The target is a Rieske domain-containing protein from Mortierellaceae.

Target sequence: MIKVIEIPQPGRYPPQKRIAVSFFHNKWYAFINICPHQGSALSRGTMTDIEDMGIVWGAGVTCSLHSWTFDVSSGQSDSTRFVIDTHDVKEIDGHVFVSEKPKNGHIAGPRRDFGGREMN

Starting nanobody and first template, numbered sequentially along the chain: QVQLVESGGGLVQAGDSLRLSCAASGRTSRINGMGWFRQAPGKERERVASINYDGSDTDYADSVKGRFTISRDNAKRTLYLQMNTLKPEDTAVYYCAARYGLRELYWGQGTQVTVSS

Structure prediction before any mutation:
């Protein structure tokens, strides 16, 4: 199940952005809740393993609208040059904390988050 | 588009250490996770260790846990494998692999590691 939270984006419109948070195969992941194609909610999508050669390289989220898959750590996809912002997550005593800044800011590629709120 | 070149292999004795390096060149901006694989004669290629895009998440084959350490230096576009307490069973050709974007995989040509008893 993919949960959605809001975090502040000070000095920006709108003042809060929506972050998807998921616990998948014993790890927490957090990423912008916005598919860059048309702004649909990634929280309506499906978490999946990114696997090749018998190795699970990471986890991805597949957008429900057009089936684009993004790596939820690097933010990259083979379907597009757009990168989604991803965030650090920690669980402490049953509470989940999400970083304010993306962890993947150094990954090259355009971001398109429609202002931080899903379009539909 | 991405070239990977391994170095640091050689002939060593059991108990010795080696450090492997893998230099990435070309269009490296979309390099994602990376890993080390090995193939001994007559065996299938197996994963040794893997590391995610920023080095924050690593995984190891059970046979090397506690002895091998994977790391990466993204400023130098270089992947490392520190191999301590080498055993004859570690003898293999070691390959660097890099995931480009989501699923595209690039391989180096390998470096030989031979551990004599």
């Amino acid at each position: 199940m993919i949960k959605v939270i809001e975090i502040p984006q000070p000095g920006r419109y709108p003042p809060q952005k929506r972050i998807a948070v998921s616990f998948f195969h014993n790890k927490w992941y957090a990423f912008i809740n916005i598919c860059p194609h048309q702004g649909s909610a990634l929280s309506r999508g499906t978490m999946t393993d990114i696997e090749d050669m018998g190795i699970v390289w990471g986890a991805g989220v597949t957008c429900s609208l057009h089936s684009w898959t993004f790596d939820v750590s690097s933010g990259q996809s083979d379907s597009t040059r757009f990168v989604i912002d991803t965030h650090d997550v920690k669980e402490i005593d049953g509470h989940v904390f999400v970083s304010e800044k993306p962890k993947n800011g150094h990954i090259a590629g355009p971001r398109r988050d429609f202002g931080g709120r899903e379009m539909n | 588009q991405v070239q990977l070149v391994e170095s640091g292999g050689g002939l060593v004795q059991a108990g010795d250490s080696l450090r492997l390096s893998c230099a990435a060149s070309g269009r490296t901006s979309r390099i994602n996770g990376m890993g080390w694989f090995r193939q001994a004669p007559g065996k299938e290629r197996e994963r040794v260790a893997s590391i995610n895009y920023d080095g924050s998440d690593t995984d190891y084959a059970d046979s090397v846990k506690g002895r091998f350490t994977i790391s990466r230096d993204n400023a130098k576009r270089t992947l490392y494998l520190q191999m301590n307490t080498l055993k004859p069973e570690d003898t293999a050709v070691y390959y660097c692999a890099a995931r480009y974007g989501l699923r595209e995989l690039y391989w180096g040509q390998g470096t030989q590691v031979t551990v004599s008893s």

All structures and binding effects here are computed rather than measured, and may be mistaken.

Problem: How does the nanobody fare with G33P in CDR1 and R103Q in CDR3?

Solution: The pair is predicted to be damaging. Pro33 rests on target Trp57, which glycine only grazed, and Gln103 keeps the backbone hydrogen bond to target Asp78. Binder Leu102 loses target Ser77, but the contacts offer no clear explanation. The template stays.

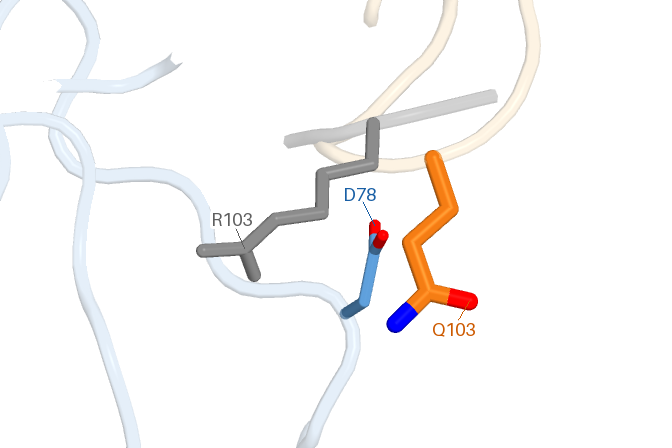
R103Q beside target Asp78, with the old side chain gray, the new one orange and target residues blue. These views use one predicted model apiece and draw its polar contacts as dashes; the discussion ignores those that don't recur across predictions.

Problem: What do R99K, G101T and R103Q do together in CDR3?

Solution: They are predicted to be advantageous, and all three enter the template. Lys99 forms a salt bridge with target Asp52, whereas arginine paired with Asp71. Thr101 lies against target Gln76, Ser77 and Asp78, where glycine offered little, and Gln103 retains its backbone bond. Better filling may help, though this trial isolates no substitution.

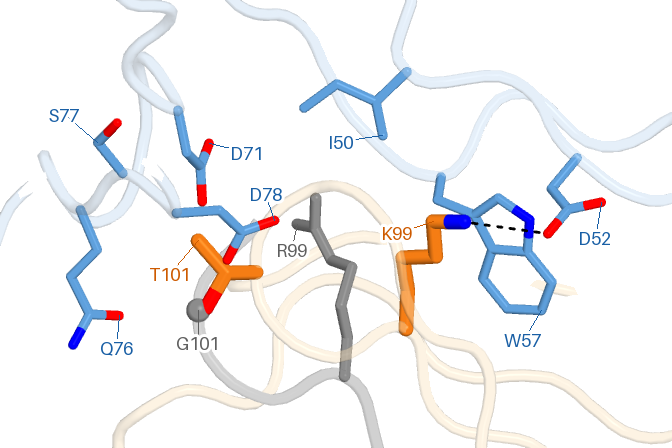
R99K and G101T near target Asp52, Asp71 and Asp78.

Problem: What follows from R30Y in CDR1?

Solution: The substitution is predicted to be damaging and is dropped. Arg30 had a salt bridge to target Asp78 and a hydrogen bond to the Ser77 backbone. Tyrosine merely leans on target Gln76, suggesting that this acidic loop prefers a long, positive partner here.

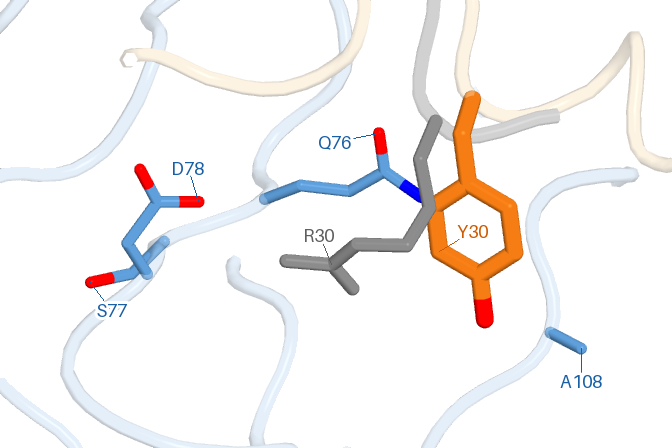
R30Y near target Gln76, Ser77 and Asp78.

Problem: How does the reversal Q103R in CDR3 compare with the template?

Solution: It is predicted to be damaging, so glutamine stays. Arginine trades a backbone hydrogen bond for a salt bridge with target Asp78, while binder Thr101 loses its packing against target Gln76 and Ser77. The new charge pair may come at the expense of the loop's fit.

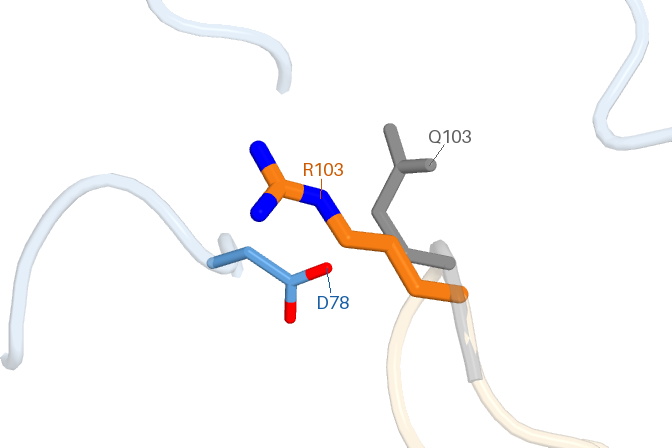
Q103R beside target Asp78.

Problem: What is the effect of T101R in CDR3?

Solution: This trial is predicted to be severely damaging, and threonine remains. Arginine reaches the backbone of target Thr80 but abandons the packing against Gln76, Ser77 and Asp78. Binder Arg30 also loses both its polar links, so the long side chain probably disturbs its surroundings.

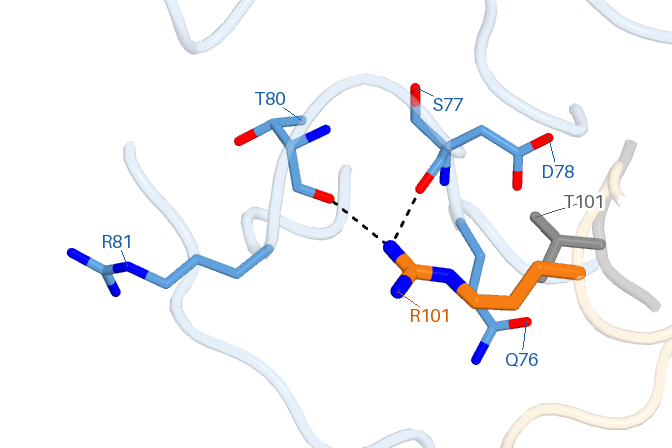
T101R near target Gln76, Asp78 and Thr80.

Problem: What happens with G33Y in CDR1 and Y100W in CDR3?

Solution: Together they are predicted to be advantageous and give a new template. Tyr33 covers target Trp57 and Gly58 and hydrogen-bonds to Asp71. Trp100 settles against target Asp78, which the old tyrosine only brushed. Either ring could help by burying more surface.

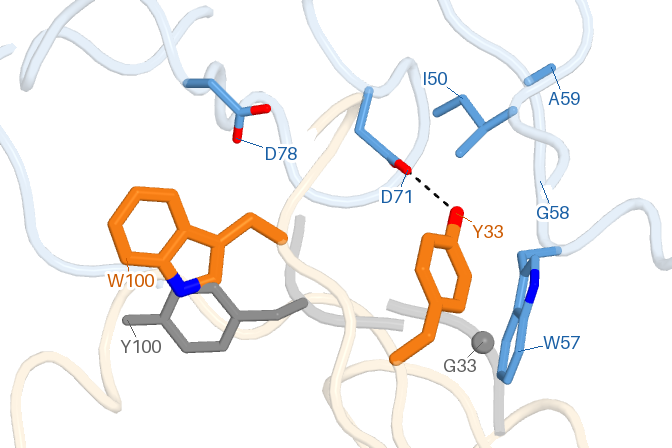
G33Y and Y100W near target Trp57, Asp71 and Asp78.

Problem: How does N32S in CDR1 affect the design?

Solution: The change is predicted to be damaging and is not kept. Asn32 touched target Asp71 and hydrogen-bonded to Ser74. Serine is also polar, but appears too short to engage either properly.

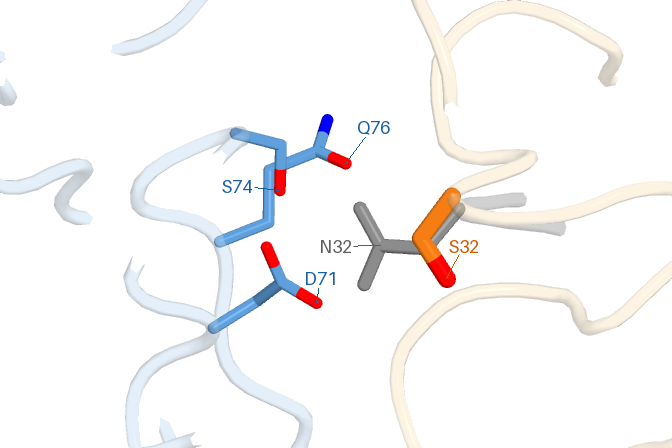
N32S near target Asp71, Ser74 and Gln76.

Problem: What does Y33A do in CDR1?

Solution: Alanine is predicted to be strongly damaging, leaving the template unchanged. It still meets target Trp57 but gives up Gly58 and the hydrogen bond to Asp71, and binder Ser50 loses Trp57 too. A methyl group seems to offer nothing to offset those losses.

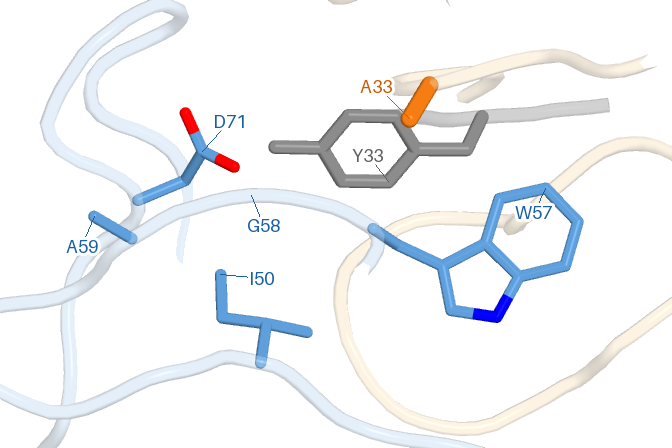
Y33A near target Trp57, Gly58 and Asp71.

Problem: How do S29K in CDR1 and K99F in CDR3 fare?

Solution: The combination is predicted to be highly damaging and is discarded. No reliable bound arrangement emerges, so new contacts cannot be read. Ser29 had a backbone bond to target Gln76, and Lys99 a salt bridge to target Asp52. Phenylalanine cannot pair with that acid, but either substitution could be responsible.

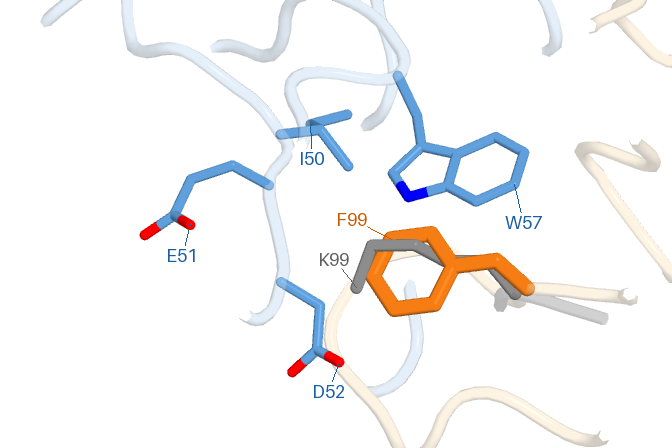
K99F near target Asp52 and Trp57.

Problem: What comes of Y33H in CDR1, Y53L in CDR2 and T101R in CDR3?

Solution: This set is predicted to be very damaging, and the template holds. His33 preserves contact with target Trp57 and Asp71, but Leu53 lacks tyrosine's hydrogen bond to the target Ser73 backbone. Arg101 loses threonine's links to target Ile50, Gln76 and Asp78. Its earlier result makes arginine a suspect, without clearing the others.

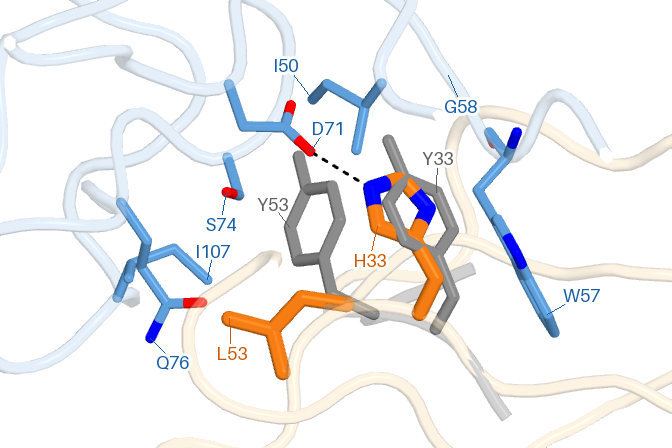
Y33H and Y53L near target Trp57, Asp71, Ser74 and Ile107.

Problem: What is the result of I31L and N32H in CDR1?

Solution: These are predicted to be severely damaging, and neither is retained. Leu31 makes no lasting contact, where isoleucine skimmed target Gln76. His32 shifts from target Asp71 and Ser74 to Gln76 and Ser77. Binder Ser29 and Tyr53 also lose hydrogen bonds, hinting at a wider rearrangement.

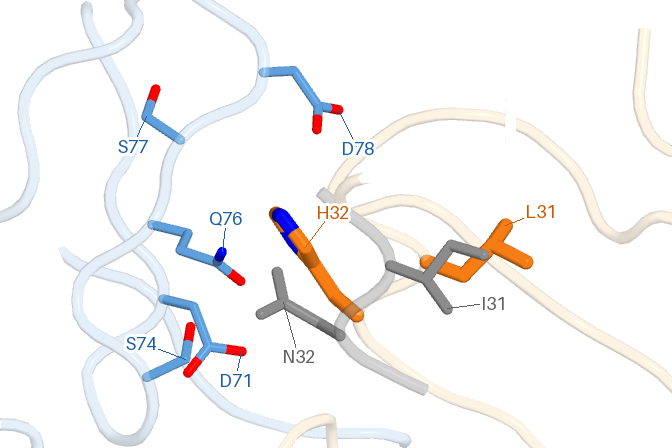
I31L and N32H near target Asp71, Ser74 and Gln76.

Problem: How do D54Q in CDR2 and T101F in CDR3 compare with the template?

Solution: The two are predicted to be damaging and are set aside. Gln54 reaches target Ser74 and Ile107, where aspartate hardly engaged. Phe101 spreads from target Thr69 to Asp78 but forfeits threonine's hydrogen bonds, while binder Ser29 and Arg30 lose theirs to the same loop. The added bulk may displace useful polar contacts.

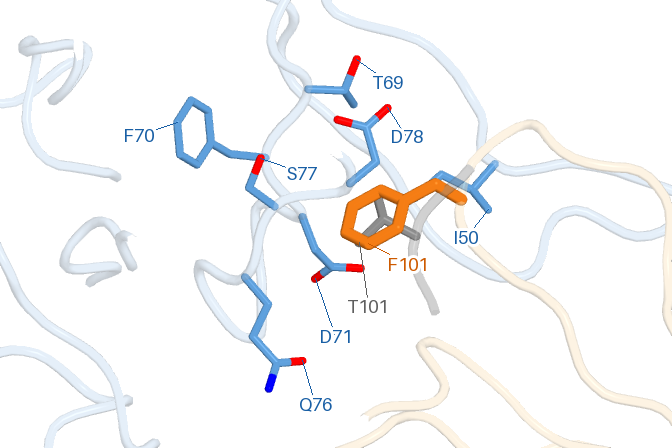
T101F near target Thr69, Phe70, Asp71 and Asp78.

Problem: What is the effect of Y33P in CDR1?

Solution: Proline is predicted to be advantageous and joins the template. It keeps only target Trp57, yet binder Arg30 regains its salt bridge to target Asp78, and binder Ile31 makes a backbone bond to target Gln76. Alanine also touched only Trp57, so proline's rigid ring may help by shaping CDR1. Its poorer showing alongside R103Q in the first trial suggests that context matters.

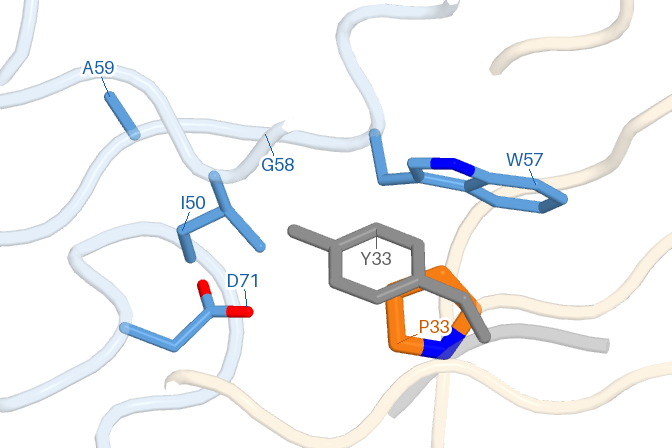
Y33P near target Trp57, Gly58 and Asp71.

Problem: What does T101V do in CDR3?

Solution: Valine is predicted to be tolerated, with essentially no change, so the template keeps threonine. Both sit against target Ile50 and Thr69 and bond to Asp78 through the backbone. Their shared compact, branched shape apparently matters more than the hydroxyl.

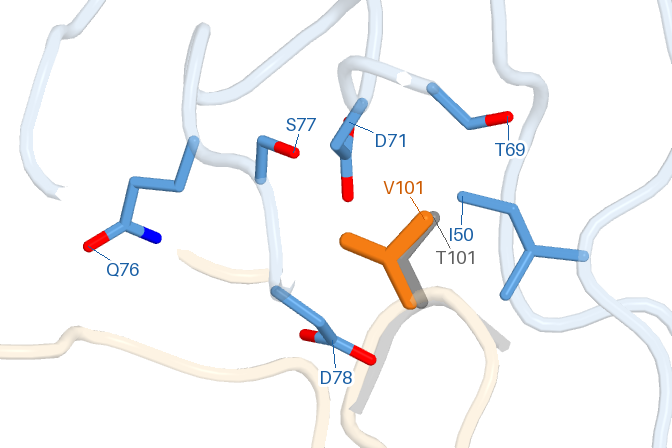
T101V near target Ile50, Thr69 and Asp78.

Problem: How does L105W in CDR3 fare?

Solution: The substitution is predicted to be highly damaging and is not adopted. Leu105 nestled among target Asp52, Met53 and Trp57, with a backbone bond to Asp52. Tryptophan yields no dependable model of the complex, perhaps because it is too large for that space.

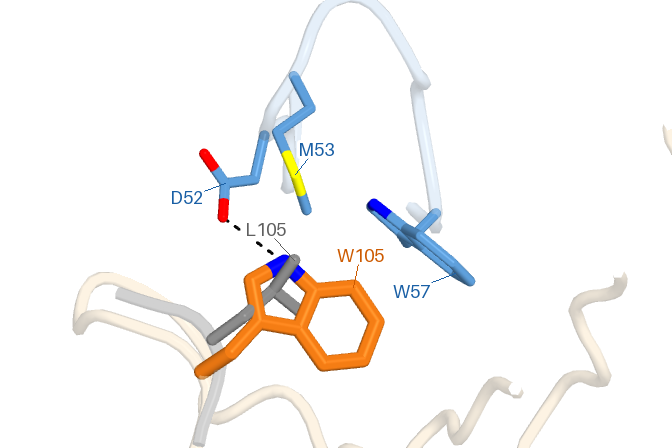
L105W near target Asp52, Met53 and Trp57.

Problem: What follows from M34F in CDR1, Y53Q in CDR2 and L102V in CDR3?

Solution: This trial is predicted to be strongly damaging, and the template stands. Phe34, like methionine, scarcely reaches target Trp57. Gln53 gains a hydrogen bond to target Asp71 but loses Ser73, His106 and Ile107. Val102 keeps target Thr69 without the backbone bond to Asp78. Either loss could contribute.

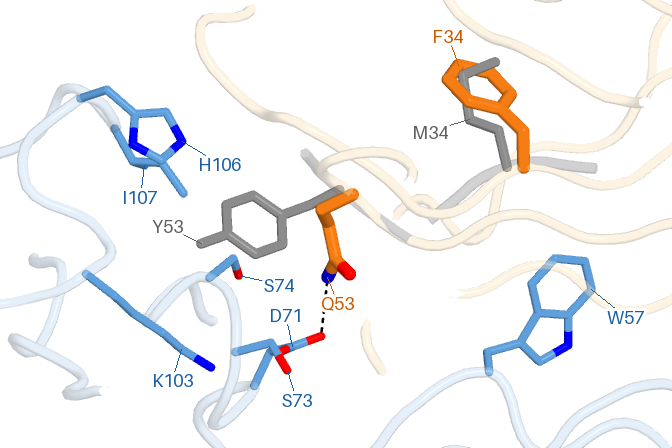
M34F and Y53Q near target Trp57, Asp71, His106 and Ile107.

The best design carries G33P, R99K, Y100W, G101T and R103Q, and is predicted to be far better than the start: QVQLVESGGGLVQAGDSLRLSCAASGRTSRINPMGWFRQAPGKERERVASINYDGSDTDYADSVKGRFTISRDNAKRTLYLQMNTLKPEDTAVYYCAAKWTLQELYWGQGTQVTVSS

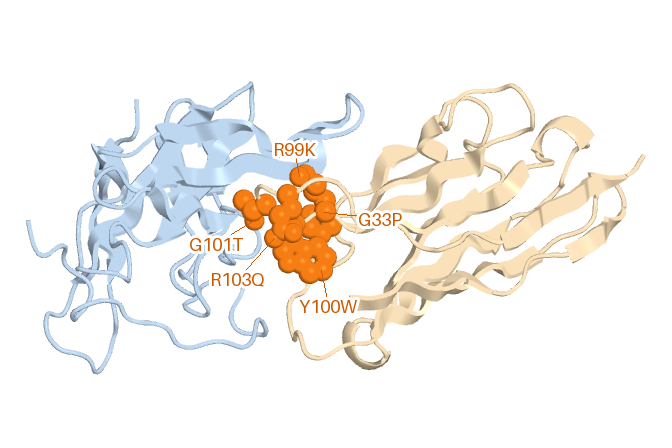
The final complex, with the target pale blue, the binder pale orange and side chains differing from the start as orange spheres.

The predictions favor a binder that covers the target's hydrophobic Ile50, Met53, Ile55 and Trp57, using Pro33, Lys99, a medium-sized Leu105 and framework Phe37 and Trp107. Around target Gln76 to Asp78, they favor positive Arg30, aromatic Trp100, neutral Gln103 and backbone hydrogen bonds from binder positions 31, 101 and 102, with a compact threonine or valine at 101. Binder Tyr53 supplies a broad ring against target His106 and Ile107, and binder Asp57 pairs with target Lys27.

On the binder, the predictions argue against arginine at 101 or 103, tryptophan at 105, tyrosine at 30, serine at 32 and alanine at 33. An extra salt bridge or wider contact is not expected to help if it unsettles neighboring residues.